# Designing an antibody Fv against a YtkA-like domain-containing protein

A surface of mixed charge poses an awkward problem, because a side chain that suits one patch may be repelled by the next. The site on this target, a YtkA-like domain-containing protein, presented acidic and basic residues among hydrophobic groups and exposed backbone. All structures and binding effects described here were computed, and however plausible, they were never measured.

Target sequence: MDFTFIFTLSLALIGCSQNYQAQPSELSIAHINENYSQDIMITDGRVVERSFEVKTNFPSDMGVEVKPININDISAYNKLRVEGVPKYKGVYDISISMGFYGAGDDEFSKAYKFVVD

Starting Fv: VH: EVQLQESGPSLVKPSQTLSLTCSVTGDSITDFEWSWIRKFPGNKLEYMGYIVGERIIYYHPSLKSRISITRDTSKNQYYLQLNSVTTEDTATYYCARSQGFYWGQGTSVTVSS VL: DIVLTQSPATLSVTPGDSVSLSCRASQSVSEFLHWYQQKSHESPRLLIKYADELQSGIPSRFSGSGSGTDFTLSINSVETEDFGMYFCQQGRQNPRTFGGGTKLEIK

Modelled complex:
Amino acid sequence: MDFTFIFTLSLALIGCSQNYQAQPSELSIAHINENYSQDIMITDGRVVERSFEVKTNFPSDMGVEVKPININDISAYNKLRVEGVPKYKGVYDISISMGFYGAGDDEFSKAYKFVVD
Amino acid sequence: EVQLQESGPSLVKPSQTLSLTCSVTGDSITDFEWSWIRKFPGNKLEYMGYIVGERIIYYHPSLKSRISITRDTSKNQYYLQLNSVTTEDTATYYCARSQGFYWGQGTSVTVSS
Amino acid sequence: DIVLTQSPATLSVTPGDSVSLSCRASQSVSEFLHWYQQKSHESPRLLIKYADELQSGIPSRFSGSGSGTDFTLSINSVETEDFGMYFCQQGRQNPRTFGGGTKLEIK
């Protein structure tokens, strides 16, 4: 295989440059009836607040939510926390989605597995 | 850029199950909201439901007893099943991402004997 | 369910006219109101998201305004390619709902 071909293919992928990332890539495991706290950082763009959405398959009384760490931060929705005391064991999903200032109409989404042992 | 394309039968008999496929290119279906929307004769649009991730699913209450939305991430496809169809289910069916920010081309389905 | 009422049902205009299309919600949807255009034999196309944010690639003659229950889509100097159906959609709560549409047609 030719290294020149690999470099050419890499340059062709520049057009797929969505620089937005959610860290970490996976959430730590939670434990039923125990305090849970996991921070999520959205990088490489400032989140448009009104475009931010959280979806879960949590029971209504799950006791866990996703919120900005500091709502008064100018980049409040770039620094999120999954926190609370989960009331049910199982495997759940937490999905976040958002748009960014100055990024045209690109959207970003990340679906997390949320495990409660 | 994300693209969505519906496929499936154009004619279904009453009481049968309507099964549609949405093939997605340009992005992975592991993220984002993936929905089904239909347009009835007379230009009435109905948001049928969505899937997000593996387990976040919403169905319109009027359809909840007979609708199923599933996905196959290895094929980058998601699916609609609508059981026990009647002539009132005759519509153009669309797959869509992010509540309709991106739409497929639509597929016309007639329910008739 | 949040009901969206669009008016007028049909709007007949000459190219070059400026027009406004109304969408009214039965309860507040805050800013979570989106506008779509659908031409004959095409799928809907997003024009405006979040009441006033113009989608990339949509001409600047389109604009949106409103919050809460009353929303307007404006087209400054209608062009021949603008004729078709216009739908509003609320994304505030499930079930997400659409208005009944406004048909923009040539006079």
């Amino acid at each position: 295989m030719d290294f020149t071909f690999i470099f050419t293919l890499s340059l062709a992928l520049i057009g797929c440059s969505q620089n937005y990332q959610a860290q970490p890539s996976e959430l730590s495991i939670a434990h039923i009836n125990e305090n849970y706290s996991q921070d999520i950082m959205i990088t490489d763009g400032r989140v448009v607040e009104r475009s931010f959405e959280v979806k879960t398959n949590f029971p209504s009384d799950m006791g866990v939510e996703v919120k900005p760490i500091n709502i008064n931060d100018i980049s409040a929705y770039n620094k999120l926390r999954v926190e609370g005391v989960p009331k049910y064991k199982g495997v759940y999903d937490i999905s976040i989605s958002m748009g960014f200032y100055g990024a045209g109409d690109d959207e970003f989404s990340k679906a997390y597995k949320f495990v409660v042992d | 850029e994300v693209q969505l394309q519906e496929s499936g039968p154009s004619l279904v008999k009453p009481s049968q199950t309507l099964s549609l496929t949405c093939s997605v290119t340009g992005d992975s279906i592991t993220d984002f909201e993936w929905s089904w929307i239909r347009k009835f004769p007379g230009n009435k649009l109905e948001y049928m439901g969505y899937i997000v991730g593996e387990r976040i699913i919403y169905y319109h209450p009027s359809l909840k007893s007979r609708i199923s939305i599933t996905r196959d991430t290895s094929k980058n496809q998601y699916y609609l099943q609508l059981n026990s169809v009647t002539t009132e289910d005759t519509a153009t069916y669309y797959c869509a991402r992010s509540q309709g920010f991106y739409w497929g081309q639509g597929t016309s389905v007639t329910v008739s004997s | 369910d949040i009901v969206l009422t669009q008016s007028p049902a049909t709007l007949s205009v000459t190219p070059g006219d400026s027009v406004s299309l109304s969408c009214r919600a039965s309860q507040s949807v805050s800013e979570f109101l989106h506008w779509y255009q659908q031409k004959s034999h095409e799928s809907p196309r997003l024009l405006i998201k979040y009441a006033d944010e113009l989608q990339s690639g949509i001409p600047s003659r389109f604009s949106g305004s409103g919050s809460g229950t009353d929303f307007t889509l404006s087209i400054n100097s209608v062009e021949t390619e603008d004729f078709g159906m216009y739908f509003c959609q609320q994304g505030r709560q499930n079930p997400r709902t659409f208005g009944g549409g406004t048909k923009l047609e040539i006079k």

Numbering runs sequentially along each chain, without an antibody numbering scheme. Binder residues are labeled heavy or light. Each round modified the incumbent, the best design up to that point, and was judged against it.

## Round 1: Heavy 32

Changing F to E at heavy position 32 was strongly disfavored by the calculation. In CDR-H1, the phenylalanine had rested against target E107, F108 and S109, with a backbone hydrogen bond to S109. The variant could not be placed reliably, plausibly because it traded hydrophobic packing for a negative charge beside target E107.

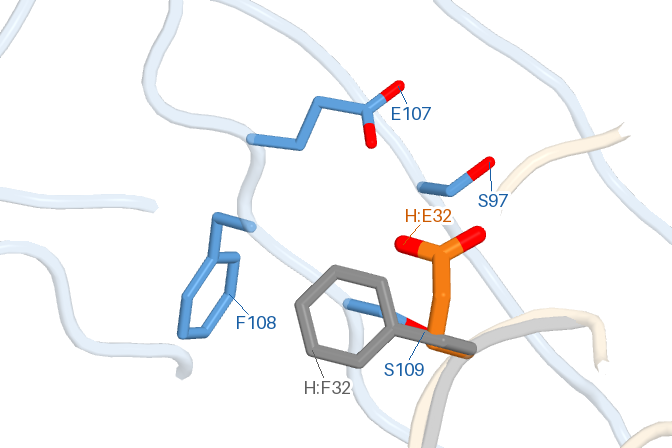
F to E at heavy 32 is laid onto the earlier design's pose, with the old side chain gray, the new one orange, and target residues including E107, F108 and S109 blue. Only one of the repeated predictions is pictured each time, with dashes for its possible hydrogen bonds; a bond that most other predictions lack is treated as absent in the text.

## Round 2: Light 31 and 52

The substitutions E to Y at light position 31 and D to K at light position 52 were together heavily disfavored. Both acids, in CDR-L1 and CDR-L2 respectively, had formed salt bridges with target R50. No dependable pose emerged, perhaps because that arginine lost these partners and faced a positive charge instead.

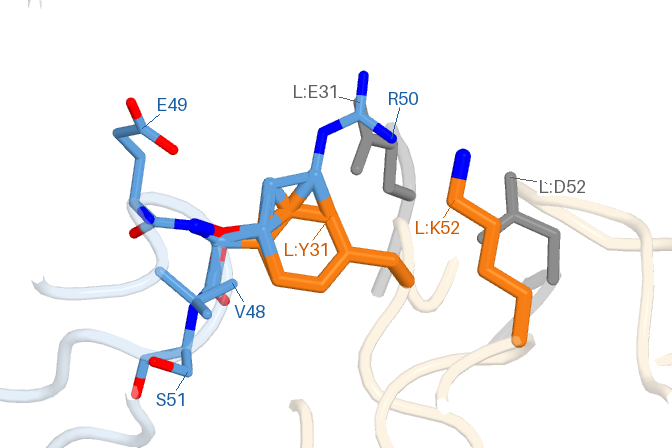
E to Y at light 31 and D to K at light 52 appear with target V48, E49, R50 and S51.

## Round 3: Light 53

Changing E to W at light position 53 was favored by the calculation, and the variant became the incumbent. This CDR-L2 residue gave up a salt bridge with target R50 and settled against target V48 and G99. With light E31 and D52 still pairing with the arginine, a broad nonpolar ring was probably worth more than another acid. A like-charge approach between heavy E33 and target E53 also disappeared in this model.

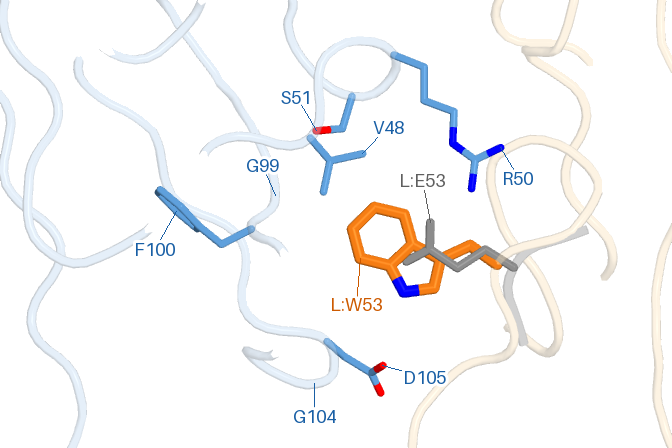
E to W at light 53 is shown among target residues including V48, R50 and G99.

## Round 4: Heavy 32 and 56

This round combined F to L at heavy position 32 with I to K at heavy position 56, and the calculation strongly disfavored it. The phenylalanine had covered target E107 through S109, while the CDR-H2 isoleucine had lain against target K55, T56 and D93. The new pose was uncertain. Repulsion from target K55 was a possible cause, but the pairing left each substitution's share unknown.

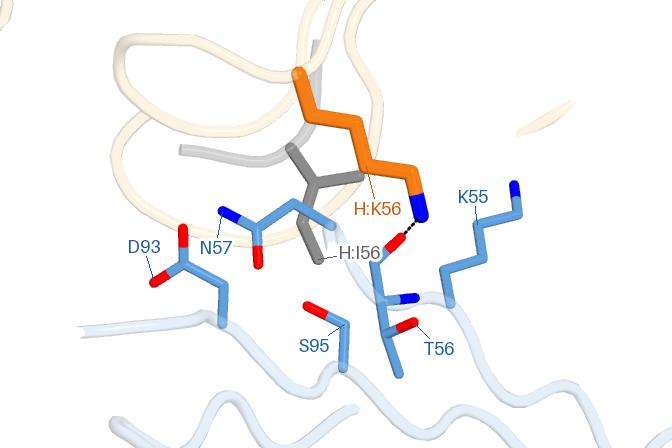
I to K at heavy 56 is drawn with target K55, T56, N57 and D93.

## Round 5: Heavy 55 and light 53

Together, R to G at heavy position 55 and W to S at light position 53 were sharply disfavored. The CDR-H2 arginine had touched target V91 and held target D93 through packing, a salt bridge and a backbone hydrogen bond. The tryptophan had covered target V48 and G99. Shrinking both presumably stripped contact surface from each chain, and no convincing complex was found.

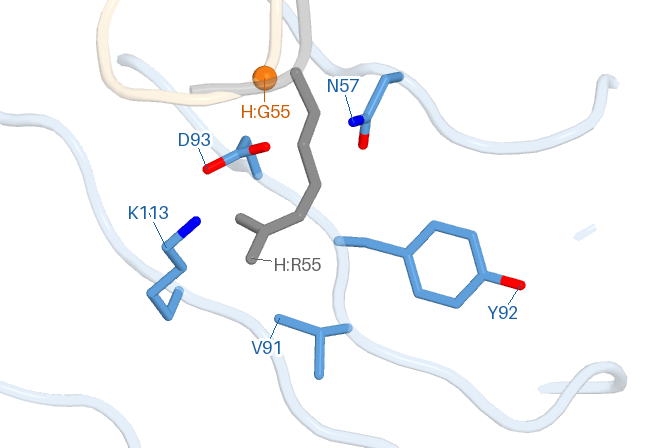
R to G at heavy 55 appears near target N57, V91 and D93.

## Round 6: Heavy 54 and light 52

The pairing of E to D at heavy position 54 with D to Y at light position 52 was disfavored by a wide margin. Heavy E54, in CDR-H2, had made a backbone hydrogen bond to target D93, which aspartate could in principle keep. Tyrosine could not preserve the salt bridge to target R50, making it the likelier culprit, although there was no trustworthy structure to check.

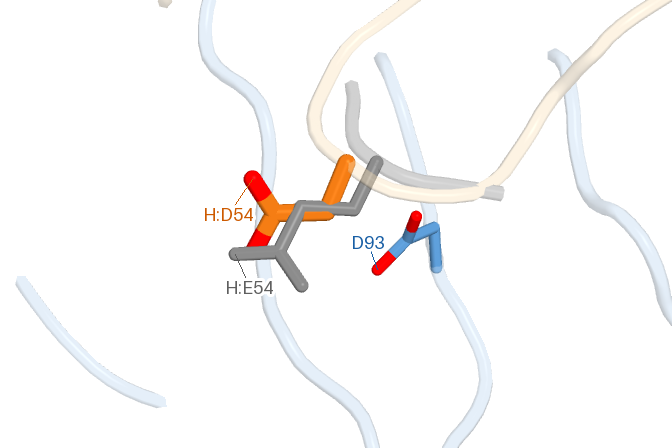
E to D at heavy 54 is shown beside target D93.

## Round 7: Heavy 50 and 98

Substituting Y to D at heavy position 50 and S to A at heavy position 98 gave a strongly disfavored design. The CDR-H2 tyrosine had leaned on target K55, and the CDR-H3 serine had hydrogen-bonded to target E107. The binder's placement became unclear. An acid near a lysine might look attractive, but apparently it did not repay the combined loss of the ring and the serine hydroxyl.

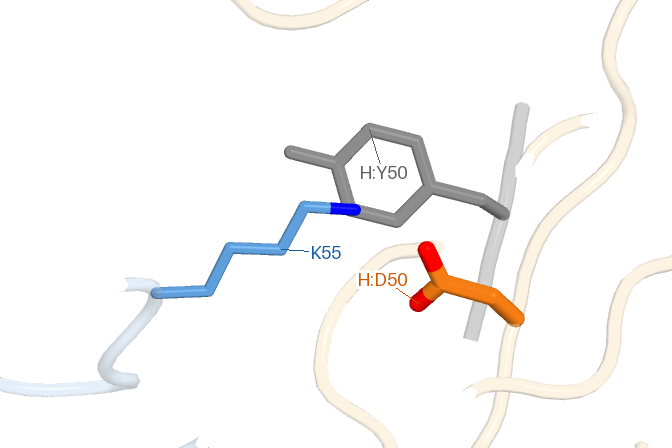
Y to D at heavy 50 is drawn with target K55.

## Round 8: Heavy 50 and light 52

Next came Y to R at heavy position 50 and D to E at light position 52, which the calculation heavily disfavored. The original residues had packed against target K55 and paired with target R50, respectively. Arginine may have repelled the lysine, and the longer acid may have fitted poorly, but the model was too uncertain to tell.

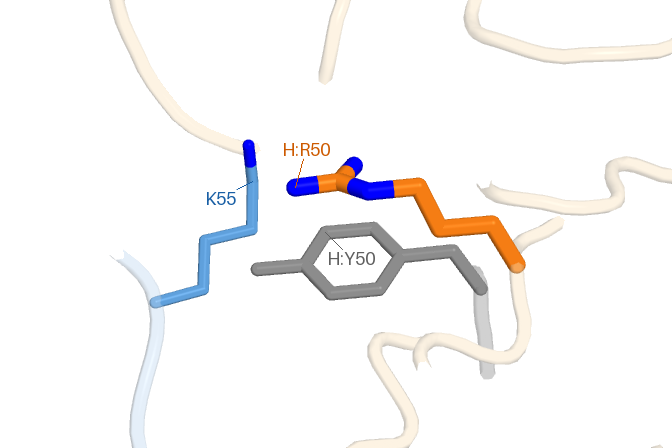
Y to R at heavy 50 appears beside target K55.

## Round 9: Light 55

Changing Q to H at light position 55 was neither favored nor disfavored, so the incumbent kept glutamine. Histidine preserved this CDR-L2 position's packing against target D105 and added a hydrogen bond, while light S56 gained contact with the same aspartate. The extra contacts brought no evident gain in predicted binding, possibly because polar groups must give up water to make them.

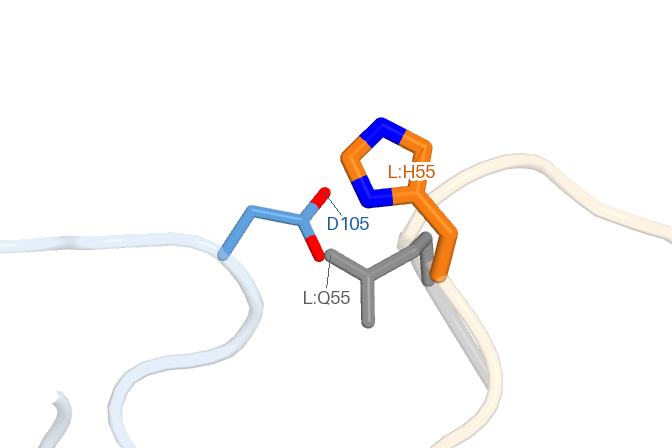
Q to H at light 55 is shown with target D105.

## Round 10: Heavy 56 and 101

A variant carrying I to T at heavy position 56 and F to K at heavy position 101 was strongly disfavored. Threonine offered less nonpolar surface where isoleucine had met target K55, T56 and D93. The CDR-H3 phenylalanine had only grazed target E107, though it might have supported its own loop. Without a reliable pose, either explanation remained open.

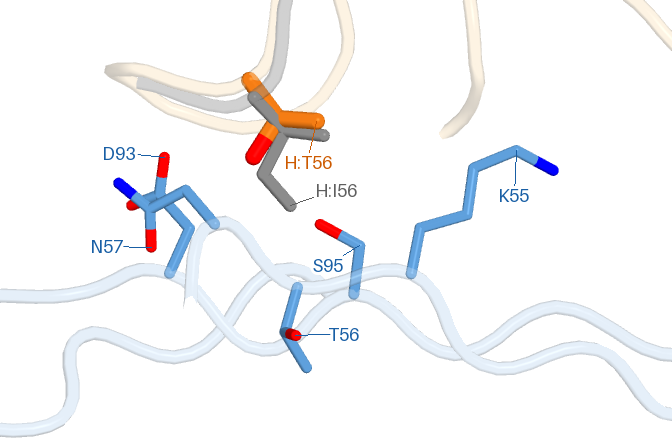
I to T at heavy 56 appears with target K55, T56 and D93.

## Round 11: Light 55 and 56

The neighboring substitutions Q to K at light position 55 and S to G at light position 56 were favored, and both entered the incumbent. Lysine kept the packing against target D105 and added a salt bridge. Glycine only brushed that aspartate, where serine had made a backbone hydrogen bond. Charge pairing was the natural explanation, but glycine might also have helped the loop adjust.

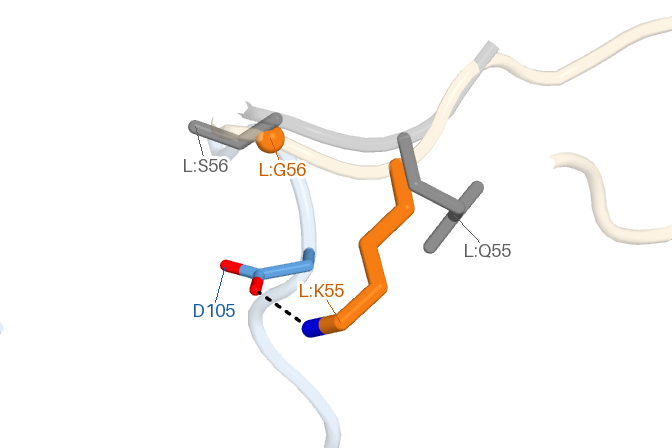
Q to K at light 55 and S to G at light 56 are drawn beside target D105.

## Round 12: Heavy 53 and 55

With G to T at heavy position 53 and R to K at heavy position 55, the design was favored by the calculation and replaced the incumbent. In CDR-H2, glycine had scarcely reached target D93 and A111, whereas threonine packed against D93 and hydrogen-bonded to it. Lysine lacked arginine's salt bridge and backbone bond to target D93, but lay against target N57 and D93 and bonded to the backbone of target V91.

Elsewhere, light K49 gained a salt bridge with target E107, and light G56 a backbone hydrogen bond to target D105. Heavy D31 lost its hold on target S109 through A111. The benefit could not be assigned to either substitution alone.

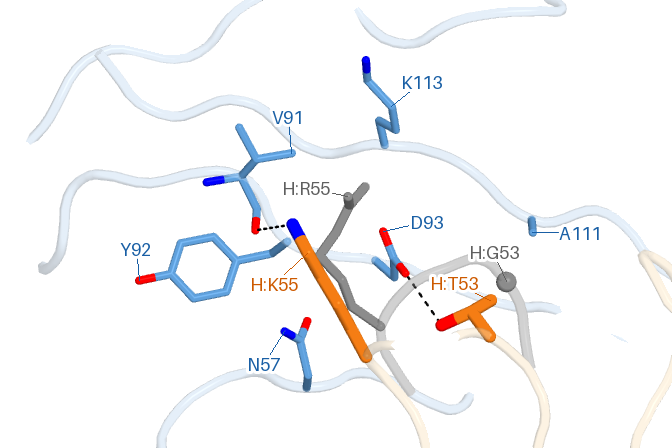
G to T at heavy 53 and R to K at heavy 55 appear with target N57, V91, D93 and A111.

## Round 13: Heavy 32

On its own, F to L at heavy position 32 left the calculation essentially indifferent, and phenylalanine stayed. Leucine reproduced the contacts with target E107, F108 and S109. Heavy S98 gained a hydrogen bond to target E107, while light K49 lost its salt bridge there and heavy T53 its packing on target D93. An aromatic ring thus seemed dispensable, casting suspicion on the lysine in round 4, although that background differed.

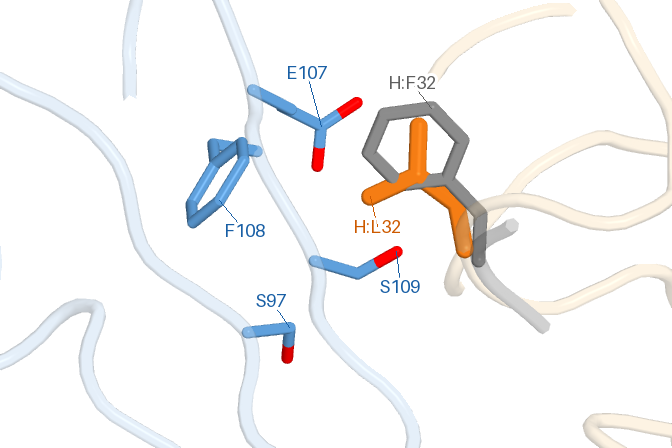
F to L at heavy 32 is shown against target E107, F108 and S109.

## Round 14: Heavy 56 and light 52

Combining I to T at heavy position 56 with D to Y at light position 52 was sharply disfavored. No credible pose resulted. The changes probably weakened packing around target K55, T56 and D93 while removing a salt bridge to target R50. Each had appeared in an earlier disfavored pair, but neither had been isolated.

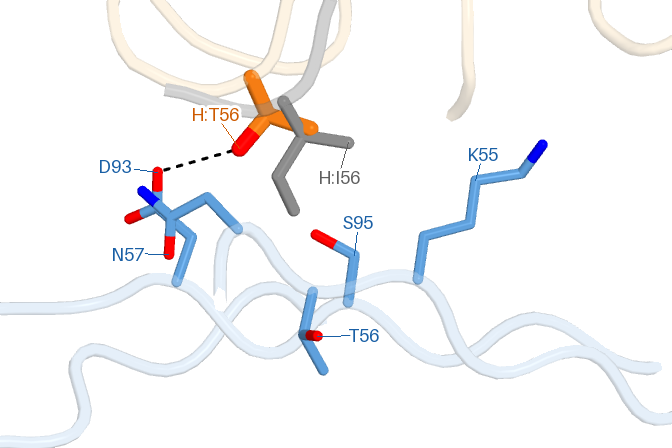
I to T at heavy 56 is drawn among target K55, T56, N57, D93 and S95.

## Round 15: Heavy 56

The single substitution I to M at heavy position 56 was strongly disfavored by the calculation. Methionine still met target K55, T56 and D93 and even reached N57, so the contacts did not explain the result. Isoleucine's branched, less flexible shape may have mattered more than hydrophobicity alone.

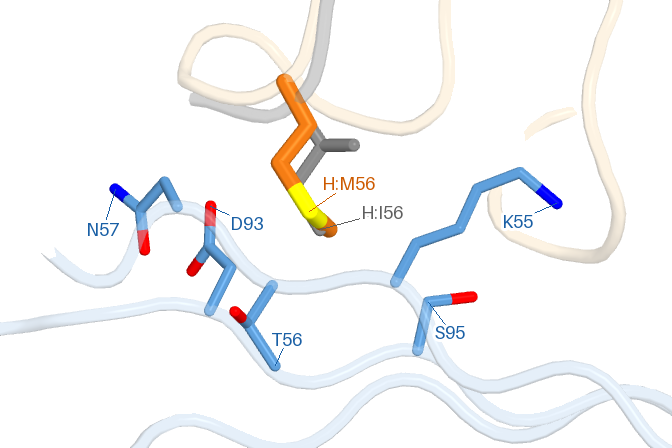
I to M at heavy 56 appears with target K55, T56, N57 and D93.

## Round 16: Light 49 and 52

Changing K to N at light position 49 and D to E at light position 52 was heavily disfavored. At framework position 49, a salt bridge to target E107 gave way to no consistent contact, and the new glutamate only skimmed target R50 where aspartate had paired with it. The binder shifted, and light K55 lost its salt bridge to target D105. New contacts from heavy D31 to target S109 and A111, and from heavy S98 to target E107, apparently could not compensate.

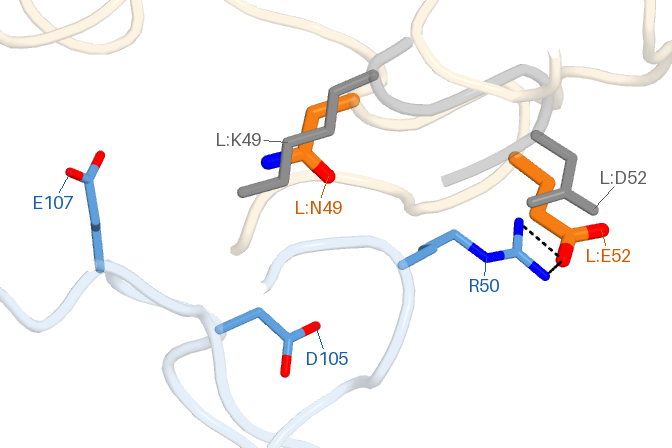
K to N at light 49 and D to E at light 52 are shown with target R50, D105 and E107.

## The final design and what the target wanted

The best design came from round 12 and was strongly favored over the start. It carried heavy T53 and K55 with light W53, K55 and G56.

Final Fv: VH: EVQLQESGPSLVKPSQTLSLTCSVTGDSITDFEWSWIRKFPGNKLEYMGYIVTEKIIYYHPSLKSRISITRDTSKNQYYLQLNSVTTEDTATYYCARSQGFYWGQGTSVTVSS VL: DIVLTQSPATLSVTPGDSVSLSCRASQSVSEFLHWYQQKSHESPRLLIKYADWLKGGIPSRFSGSGSGTDFTLSINSVETEDFGMYFCQQGRQNPRTFGGGTKLEIK

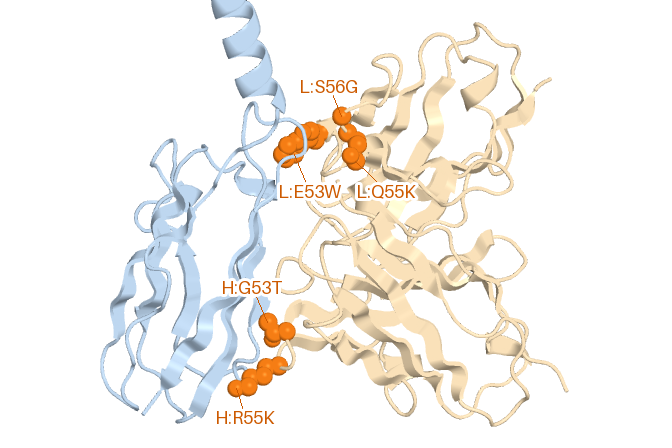
The whole final complex shows the target in pale blue, the binder in pale orange, and side chains that differ from the start as orange spheres.

In this confidently modelled interface, the predictions favored matching charge patch by patch. Acids at light 31 and 52 faced target R50, and heavy E33 paired with target K55. Heavy R97 and light K49 met target E107, while light K55 met target D105. Like charges still lay close, heavy E33 to target E53 and light R96 to target K55, but neither binder position was varied.

The predictions also favored well-fitted packing: tryptophan at light 53 against target V48 and G99, phenylalanine or leucine at heavy 32, and isoleucine at heavy 56, alongside heavy Y50 on target K55. Near target D93, they preferred the hydrogen-bonding combination of heavy T53 and K55.

They argued against glutamate at heavy 32 and methionine at heavy 56. Every variant replacing light D52 or heavy Y50 was also strongly disfavored, though always with a second substitution. The safest reading was to preserve those anchors in shape as well as chemistry.